Client: The target is the self-protective colicin-like immunity protein from Bacteroidota: MNKTIEQLKGLLAEFFKYYKYKDAVNKIKDLKTSGKLSDEVWDKIKNLINDRDLPKGQALNLVAFDANLPLDEDTEDEAYKWLDLFISNIESNEIIEY

My starting antibody Fv, numbered sequentially along its heavy (HC) and light (LC) chains, is: VH: QVQLQESGPGLVKPSQTLSLSCTVSGGPFNSNDILWSWIRQYPGKGLEWIGYIDADGSTEYNPSLKSRITISQHTSENQFSLKLNSVTVADTAVYYCARQHSLLNIPDAFHIWGQGTMVTVSS VL: QSVLTQPPSASGSPGQSVTISCTGTSSNVGLFNFVSWYQHHPGKAPKLIISEVSIRPSGVPDRFSGSKSGNTASLTVSGLQAEDEAEYYCSSFATISNMVFGGGTKLTVL

Predicted starting complex, target first:
Amino acid sequence: MNKTIEQLKGLLAEFFKYYKYKDAVNKIKDLKTSGKLSDEVWDKIKNLINDRDLPKGQALNLVAFDANLPLDEDTEDEAYKWLDLFISNIESNEIIEY
Amino acid sequence: QVQLQESGPGLVKPSQTLSLSCTVSGGPFNSNDILWSWIRQYPGKGLEWIGYIDADGSTEYNPSLKSRITISQHTSENQFSLKLNSVTVADTAVYYCARQHSLLNIPDAFHIWGQGTMVTVSS
Amino acid sequence: QSVLTQPPSASGSPGQSVTISCTGTSSNVGLFNFVSWYQHHPGKAPKLIISEVSIRPSGVPDRFSGSKSGNTASLTVSGLQAEDEAEYYCSSFATISNMVFGGGTKLTVL
């Protein structure tokens, strides 16, 4: 659990520090497709988000600080919506811009 | 088949600039999936990454050395170079050049290495 | 800080298997499949033996294999031979743009 949270935090901070949303998502998609992103870890990240298993307040922290992106409202629900969309965009065959 | 060969002086005085070249033969010099890299090994110690230059001329440097490093490419001569300013005895090492692969601008493995050149910084 | 830890030495007798570890963090070795392994005989160029955790380049004997569990990558040398006596280094990125090497493992063939 804590290891998976650290991995999600690192993934967001590493890419969203350097790239805008579209470019960050595309690079992560390419890493996943090329096998350079661990499938085991990615599945754990997806389950963590899908099951809403983040500690209280952690979803908001991940999006607001590690992804460094503004939300329409600073709530856990909005943060999880962002994370859901992030997962969906990485899993899709096309890029969805804001 | 691609080969890399380091060249430059084996002895440099403290406070001077260490200048090395790497000549690439037997294959294409520029490709979007290639980084040209420098690595060094201290006597009796492990490897330290110095930096790389990509086909567009963009560089990345080891943060501990960044203020002293310049890596340049000389595409018409199939060469890339390392300059390390203000050397001290601590910069005494074997210096390797290497062809490093990249994927989507993410650095990957060092696939082809030069034989290395010993550089001694004498006090 | 250095993020890749290797044992300083390892040993085995001819014909045995030896495993060399490379421990990083959850954010590099754990998250990404970028670990590579290099064999270095003193006085020669380092040689890439494993890339992307487990991929052997052409010409590398199949007795070299790589794997990863959690934050630890492993190089296994089976059927040890005298020429396997060398220094072995793992590498990954420290951040997405910066490379780092492990401290190296001196493999002795007894």

How does it sit?

Consultant: The structures and binding changes I describe are computed predictions, not observations. Residues without HC or LC belong to the target.

LC L31 and LC F32 in CDR-L1 cover a hydrophobic patch of target L11, F15, L31 and L37. In CDR-L3, LC I96 lies against E14 and Y18, while CDR-H3 reaches target D30, L31 and K36. That lysine, in a loop, forms salt bridges with HC D108 and LC E52.

Client: For the first step, evaluate how HC N105G with LC S97I affects this binder.

Consultant: It probably outperforms the start and becomes the working design. LC S97 has no lasting contact, whereas isoleucine rests on Y18. HC 105 only grazes K27 either way, but HC L103 gains target D30 and L31, and LC I96 gains Y19. Added hydrophobic burial may help, though neither mutation can be credited alone.

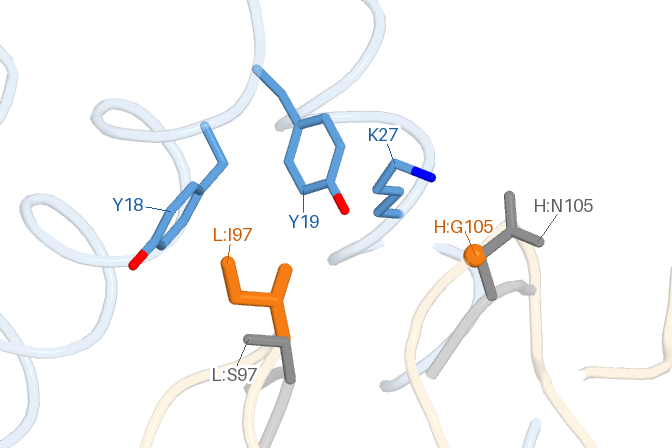
LC S97I and HC N105G with target Y18, Y19 and K27, old side chains in gray, new in orange and the target's in blue. The close-ups each come from a single predicted structure, whose polar contacts are dashed; the text goes by what most predictions agree on, which may be fewer bonds.

Client: Does LC I96Q reduce binding?

Consultant: Yes, predicted binding falls sharply, so isoleucine stays. It nestles among E14, F15, Y18 and Y19, while the glutamine variant cannot be placed reliably. A polar amide presumably suits this aromatic cluster poorly.

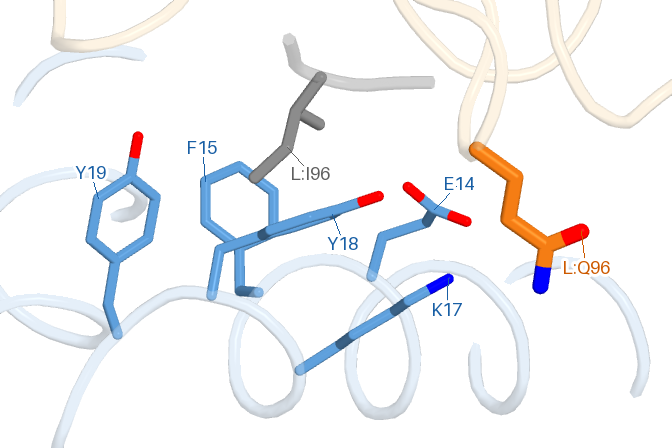
LC I96Q laid onto the earlier pose, with target E14, F15, Y18 and Y19.

Client: Is binding enhanced by HC L103F with LC N98T?

Consultant: Yes, it is predicted to be enhanced, and both carry forward. Phenylalanine keeps the leucine's contacts with target D30, L31 and K36 and adds S34. LC 98 has no stable contact either way, so the broader ring is the likelier cause, though this step doesn't isolate it.

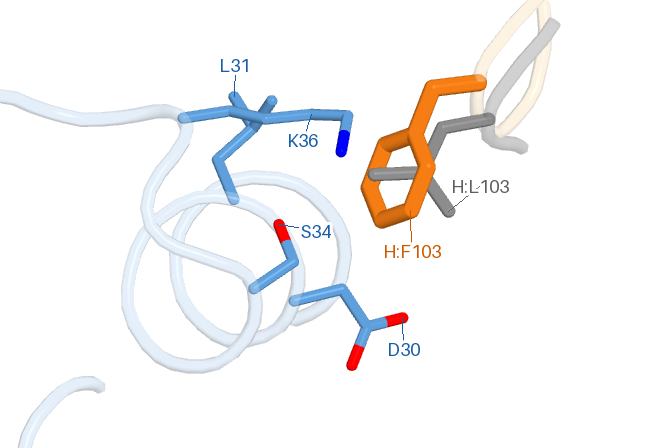
HC L103F with target D30, L31, S34 and K36.

Client: Predict the consequence of LC L31Y for target engagement.

Consultant: Probably much weaker engagement, so leucine remains. It fits against Q7, L11, L37 and V41, its backbone hydrogen-bonded to that of S38. Tyrosine yields no trustworthy pose, perhaps because the ring is too bulky there.

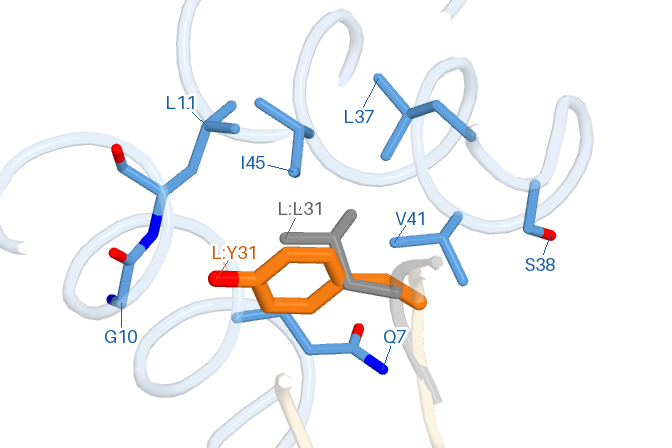
LC L31Y with target Q7, L11, L37, S38 and V41.

Client: How does LC S26A with LC I97E compare with the working design?

Consultant: It probably underperforms by a wide margin, and neither is kept. Alanine touches E6 and Q7 but loses the serine's hydrogen bonds to them, and glutamate gives up most contact with Y18. A negative charge near E14 may also be unwelcome.

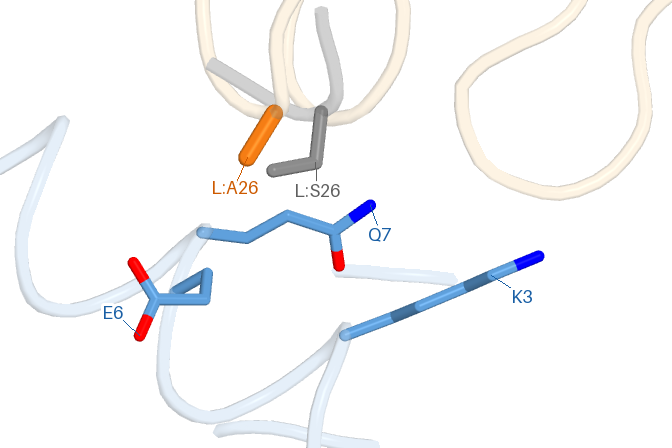
LC S26A with target K3, E6 and Q7.

Client: Does HC S31L with HC F103L reduce binding?

Consultant: Yes, it reduces predicted binding, so both are dropped. HC 31 has no lasting contact either way. Leucine at HC 103 loses S34 and K36, although HC D108 gains a salt bridge to K36. This again suggests the ring is useful, without excluding an effect from HC 31.

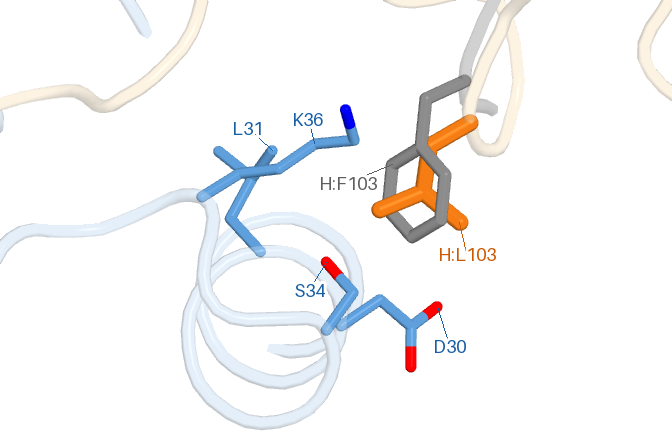
HC F103L with target D30, L31, S34 and K36.

Client: Is binding enhanced by LC F32L?

Consultant: Yes, modelled binding is enhanced, and the mutation joins the working design. Leucine keeps target F15, L31 and L37 while releasing L11. Nearby, a backbone hydrogen bond to Q7 passes from LC S26 to LC G30. The smaller side chain may let the loop settle differently, but the contacts don't clearly explain the gain.

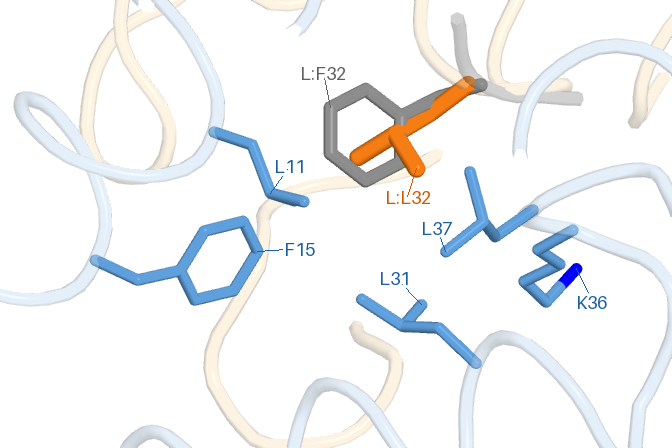
LC F32L with target L11, F15, L31 and L37.

Client: What would LC L32G do to engagement?

Consultant: Probably weaken it greatly, so leucine is retained. Glycine loses target F15, L31 and L37, and the antibody adopts another pose, where this residue merely brushes L85. The patch seems to need a hydrophobic side chain as an anchor.

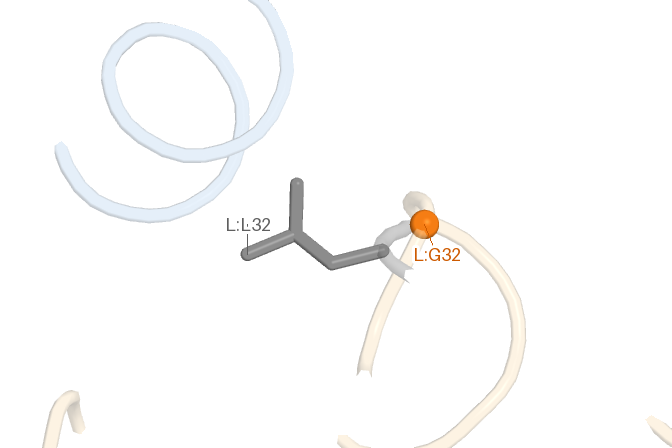
LC L32G, with the old binder laid onto the new pose and no target residue near enough to draw.

Client: Evaluate LC L31D with LC I96L.

Consultant: The pair probably falls far below the working design and is discarded. LC 31 trades Q7 and L11 for Y19, while LC 96 leaves E14 and the aromatic cluster for target L31, implying a shifted binder. Burying aspartate beside L11 would be costly, but leucine's different branching could also matter.

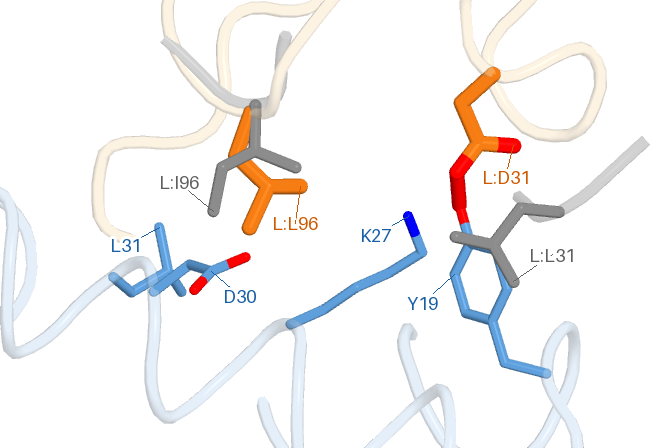
LC I96L and LC L31D, the old binder laid onto the new pose, with target Y19, K27, D30 and L31.

Client: Does HC I106V reduce binding?

Consultant: Yes, it is expected to, so isoleucine stays. It reaches target F15 and L31, whereas valine, one carbon smaller, holds neither. LC L32 also loses F15. Reach apparently matters as well as hydrophobicity.

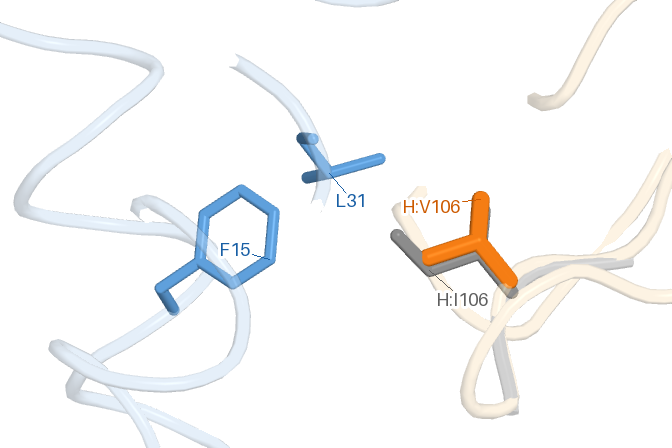
HC I106V with target F15 and L31.

Client: Is binding enhanced by HC F103N with HC D108S?

Consultant: No, computed binding is diminished, and neither carries forward. Asparagine keeps K36 but loses target L31 and S34, while serine gives up the K36 salt bridge. Either the lost packing or the lost charge pairing could be responsible.

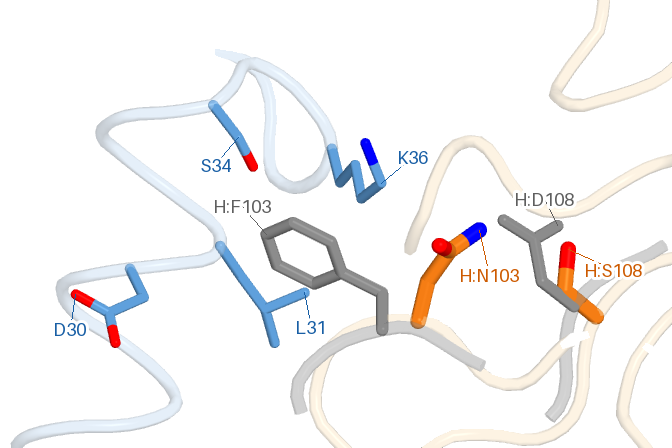
HC F103N and HC D108S with target D30, L31, S34 and K36.

Client: Predict the consequence of LC F93L.

Consultant: Probably no change in engagement, and the working design stands. Neither residue touches the target consistently, which may explain the tolerance. New contacts of HC F103 with D30 and LC L31 with G10 bring no evident benefit.

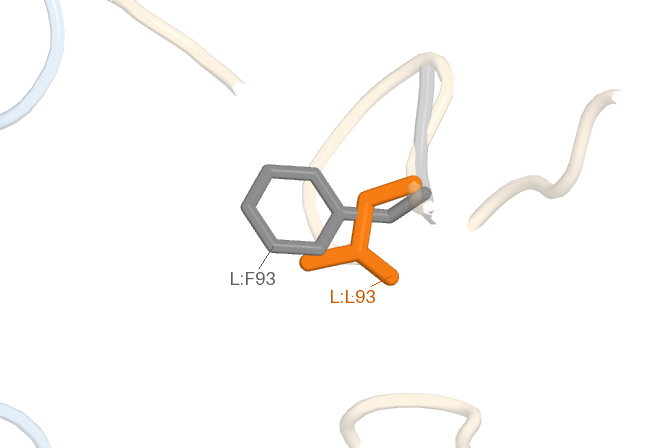
LC F93L, with no target residue near enough to draw.

Client: How does LC S27T compare with the working design?

Consultant: It probably matches it and isn't adopted. Serine skims E6 and G10, and threonine's extra methyl lets it lean on G10, but LC L32 loses F15. These small changes may cancel.

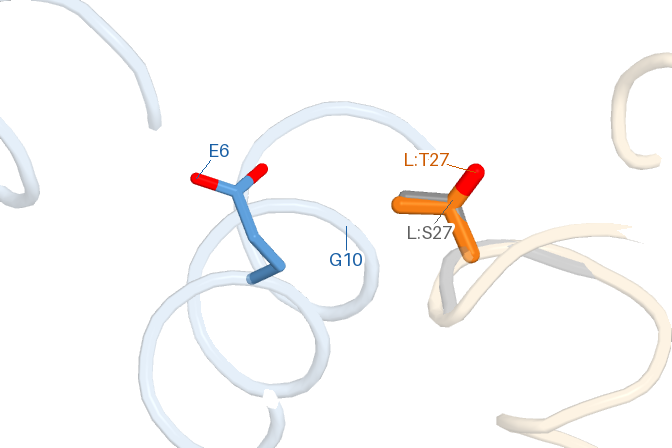
LC S27T with target E6 and G10.

Client: Does HC L104N with LC G30Q reduce binding?

Consultant: Yes, predicted binding drops, so both are set aside. Asparagine replaces the leucine's packing against K27 and D30 with a hydrogen bond to D30, keeping the backbone bond to K27. Glutamine bonds to Q7 through its side chain where glycine uses its backbone, and LC L31 shifts from Q7 toward L37 and S38. The contacts don't reveal which mutation is costly.

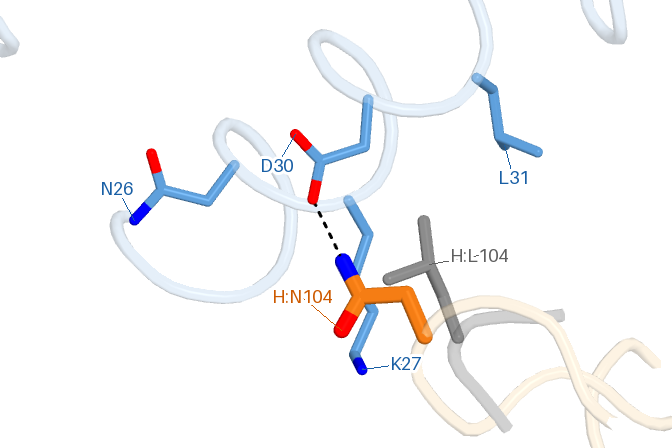
HC L104N with target N26, K27, D30 and L31.

Client: Is binding enhanced by HC L104S?

Consultant: Yes, enhancement is predicted, and serine is kept. It hydrogen-bonds to D30 while preserving the leucine's packing and backbone bond with K27, and HC F103 regains D30. A small hydroxyl plausibly suits this charged spot. Asparagine also bonds to D30, so that variant's lost K27 packing or accompanying LC mutation may explain the difference.

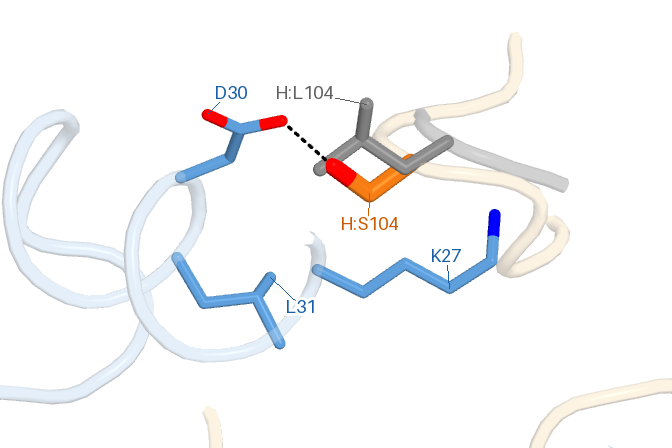
HC L104S with target K27, D30 and L31.

Client: Predict the consequence of LC T95A with LC I96R.

Consultant: Probably weaker engagement, so neither is taken. LC 95 is peripheral either way. Arginine keeps the backbone bond to E14 but loses the isoleucine's packing against E14, F15, Y18 and Y19. The HC S104 hydrogen bonds and HC D108 salt bridge also disappear. Arginine is the likelier cause, though it isn't tried alone.

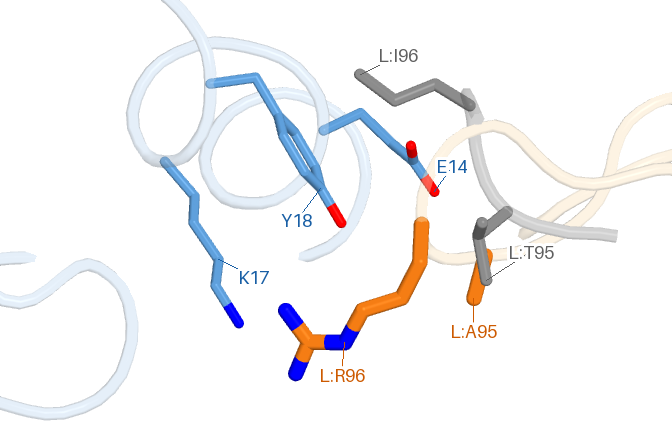
LC I96R and LC T95A, the old binder laid onto the new pose, with target E14, K17 and Y18.

Client: Which design is best overall?

Consultant: The one carrying HC L103F, HC L104S, HC N105G, LC F32L, LC S97I and LC N98T. It is predicted to bind far better than the start, with a confidently modelled interface. Its sequence is: VH: QVQLQESGPGLVKPSQTLSLSCTVSGGPFNSNDILWSWIRQYPGKGLEWIGYIDADGSTEYNPSLKSRITISQHTSENQFSLKLNSVTVADTAVYYCARQHSFSGIPDAFHIWGQGTMVTVSS VL: QSVLTQPPSASGSPGQSVTISCTGTSSNVGLLNFVSWYQHHPGKAPKLIISEVSIRPSGVPDRFSGSKSGNTASLTVSGLQAEDEAEYYCSSFATIITMVFGGGTKLTVL

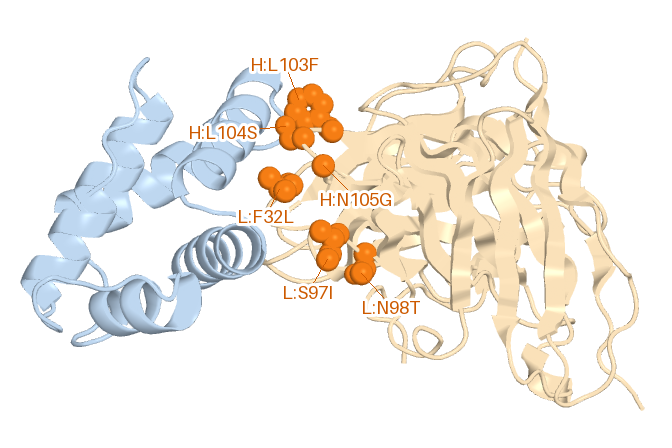
The whole final complex, target pale blue and binder pale orange, with side chains that differ from the start as orange spheres.

Client: What does this target want from a binder?

Consultant: The predictions favor well-sized aliphatic side chains on its hydrophobic face: LC L31 against target L11, LC L32 against target L31 and L37, HC I106 against F15, and LC I96 and LC I97 around Y18. Toward the edge, they favor a small hydrogen-bond donor at HC 104 for D30 and, less certainly, an aromatic ring at HC 103. Target K36 stays held between the acidic HC D108 and LC E52, with LC N33 and LC F34 alongside, though no step tests these individually.

They disfavor tyrosine at LC 31, glycine at LC 32, glutamine at LC 96 and shortening HC I106. Charges at LC 31, LC 96 and LC 97 also look best avoided, although that evidence comes from paired mutations.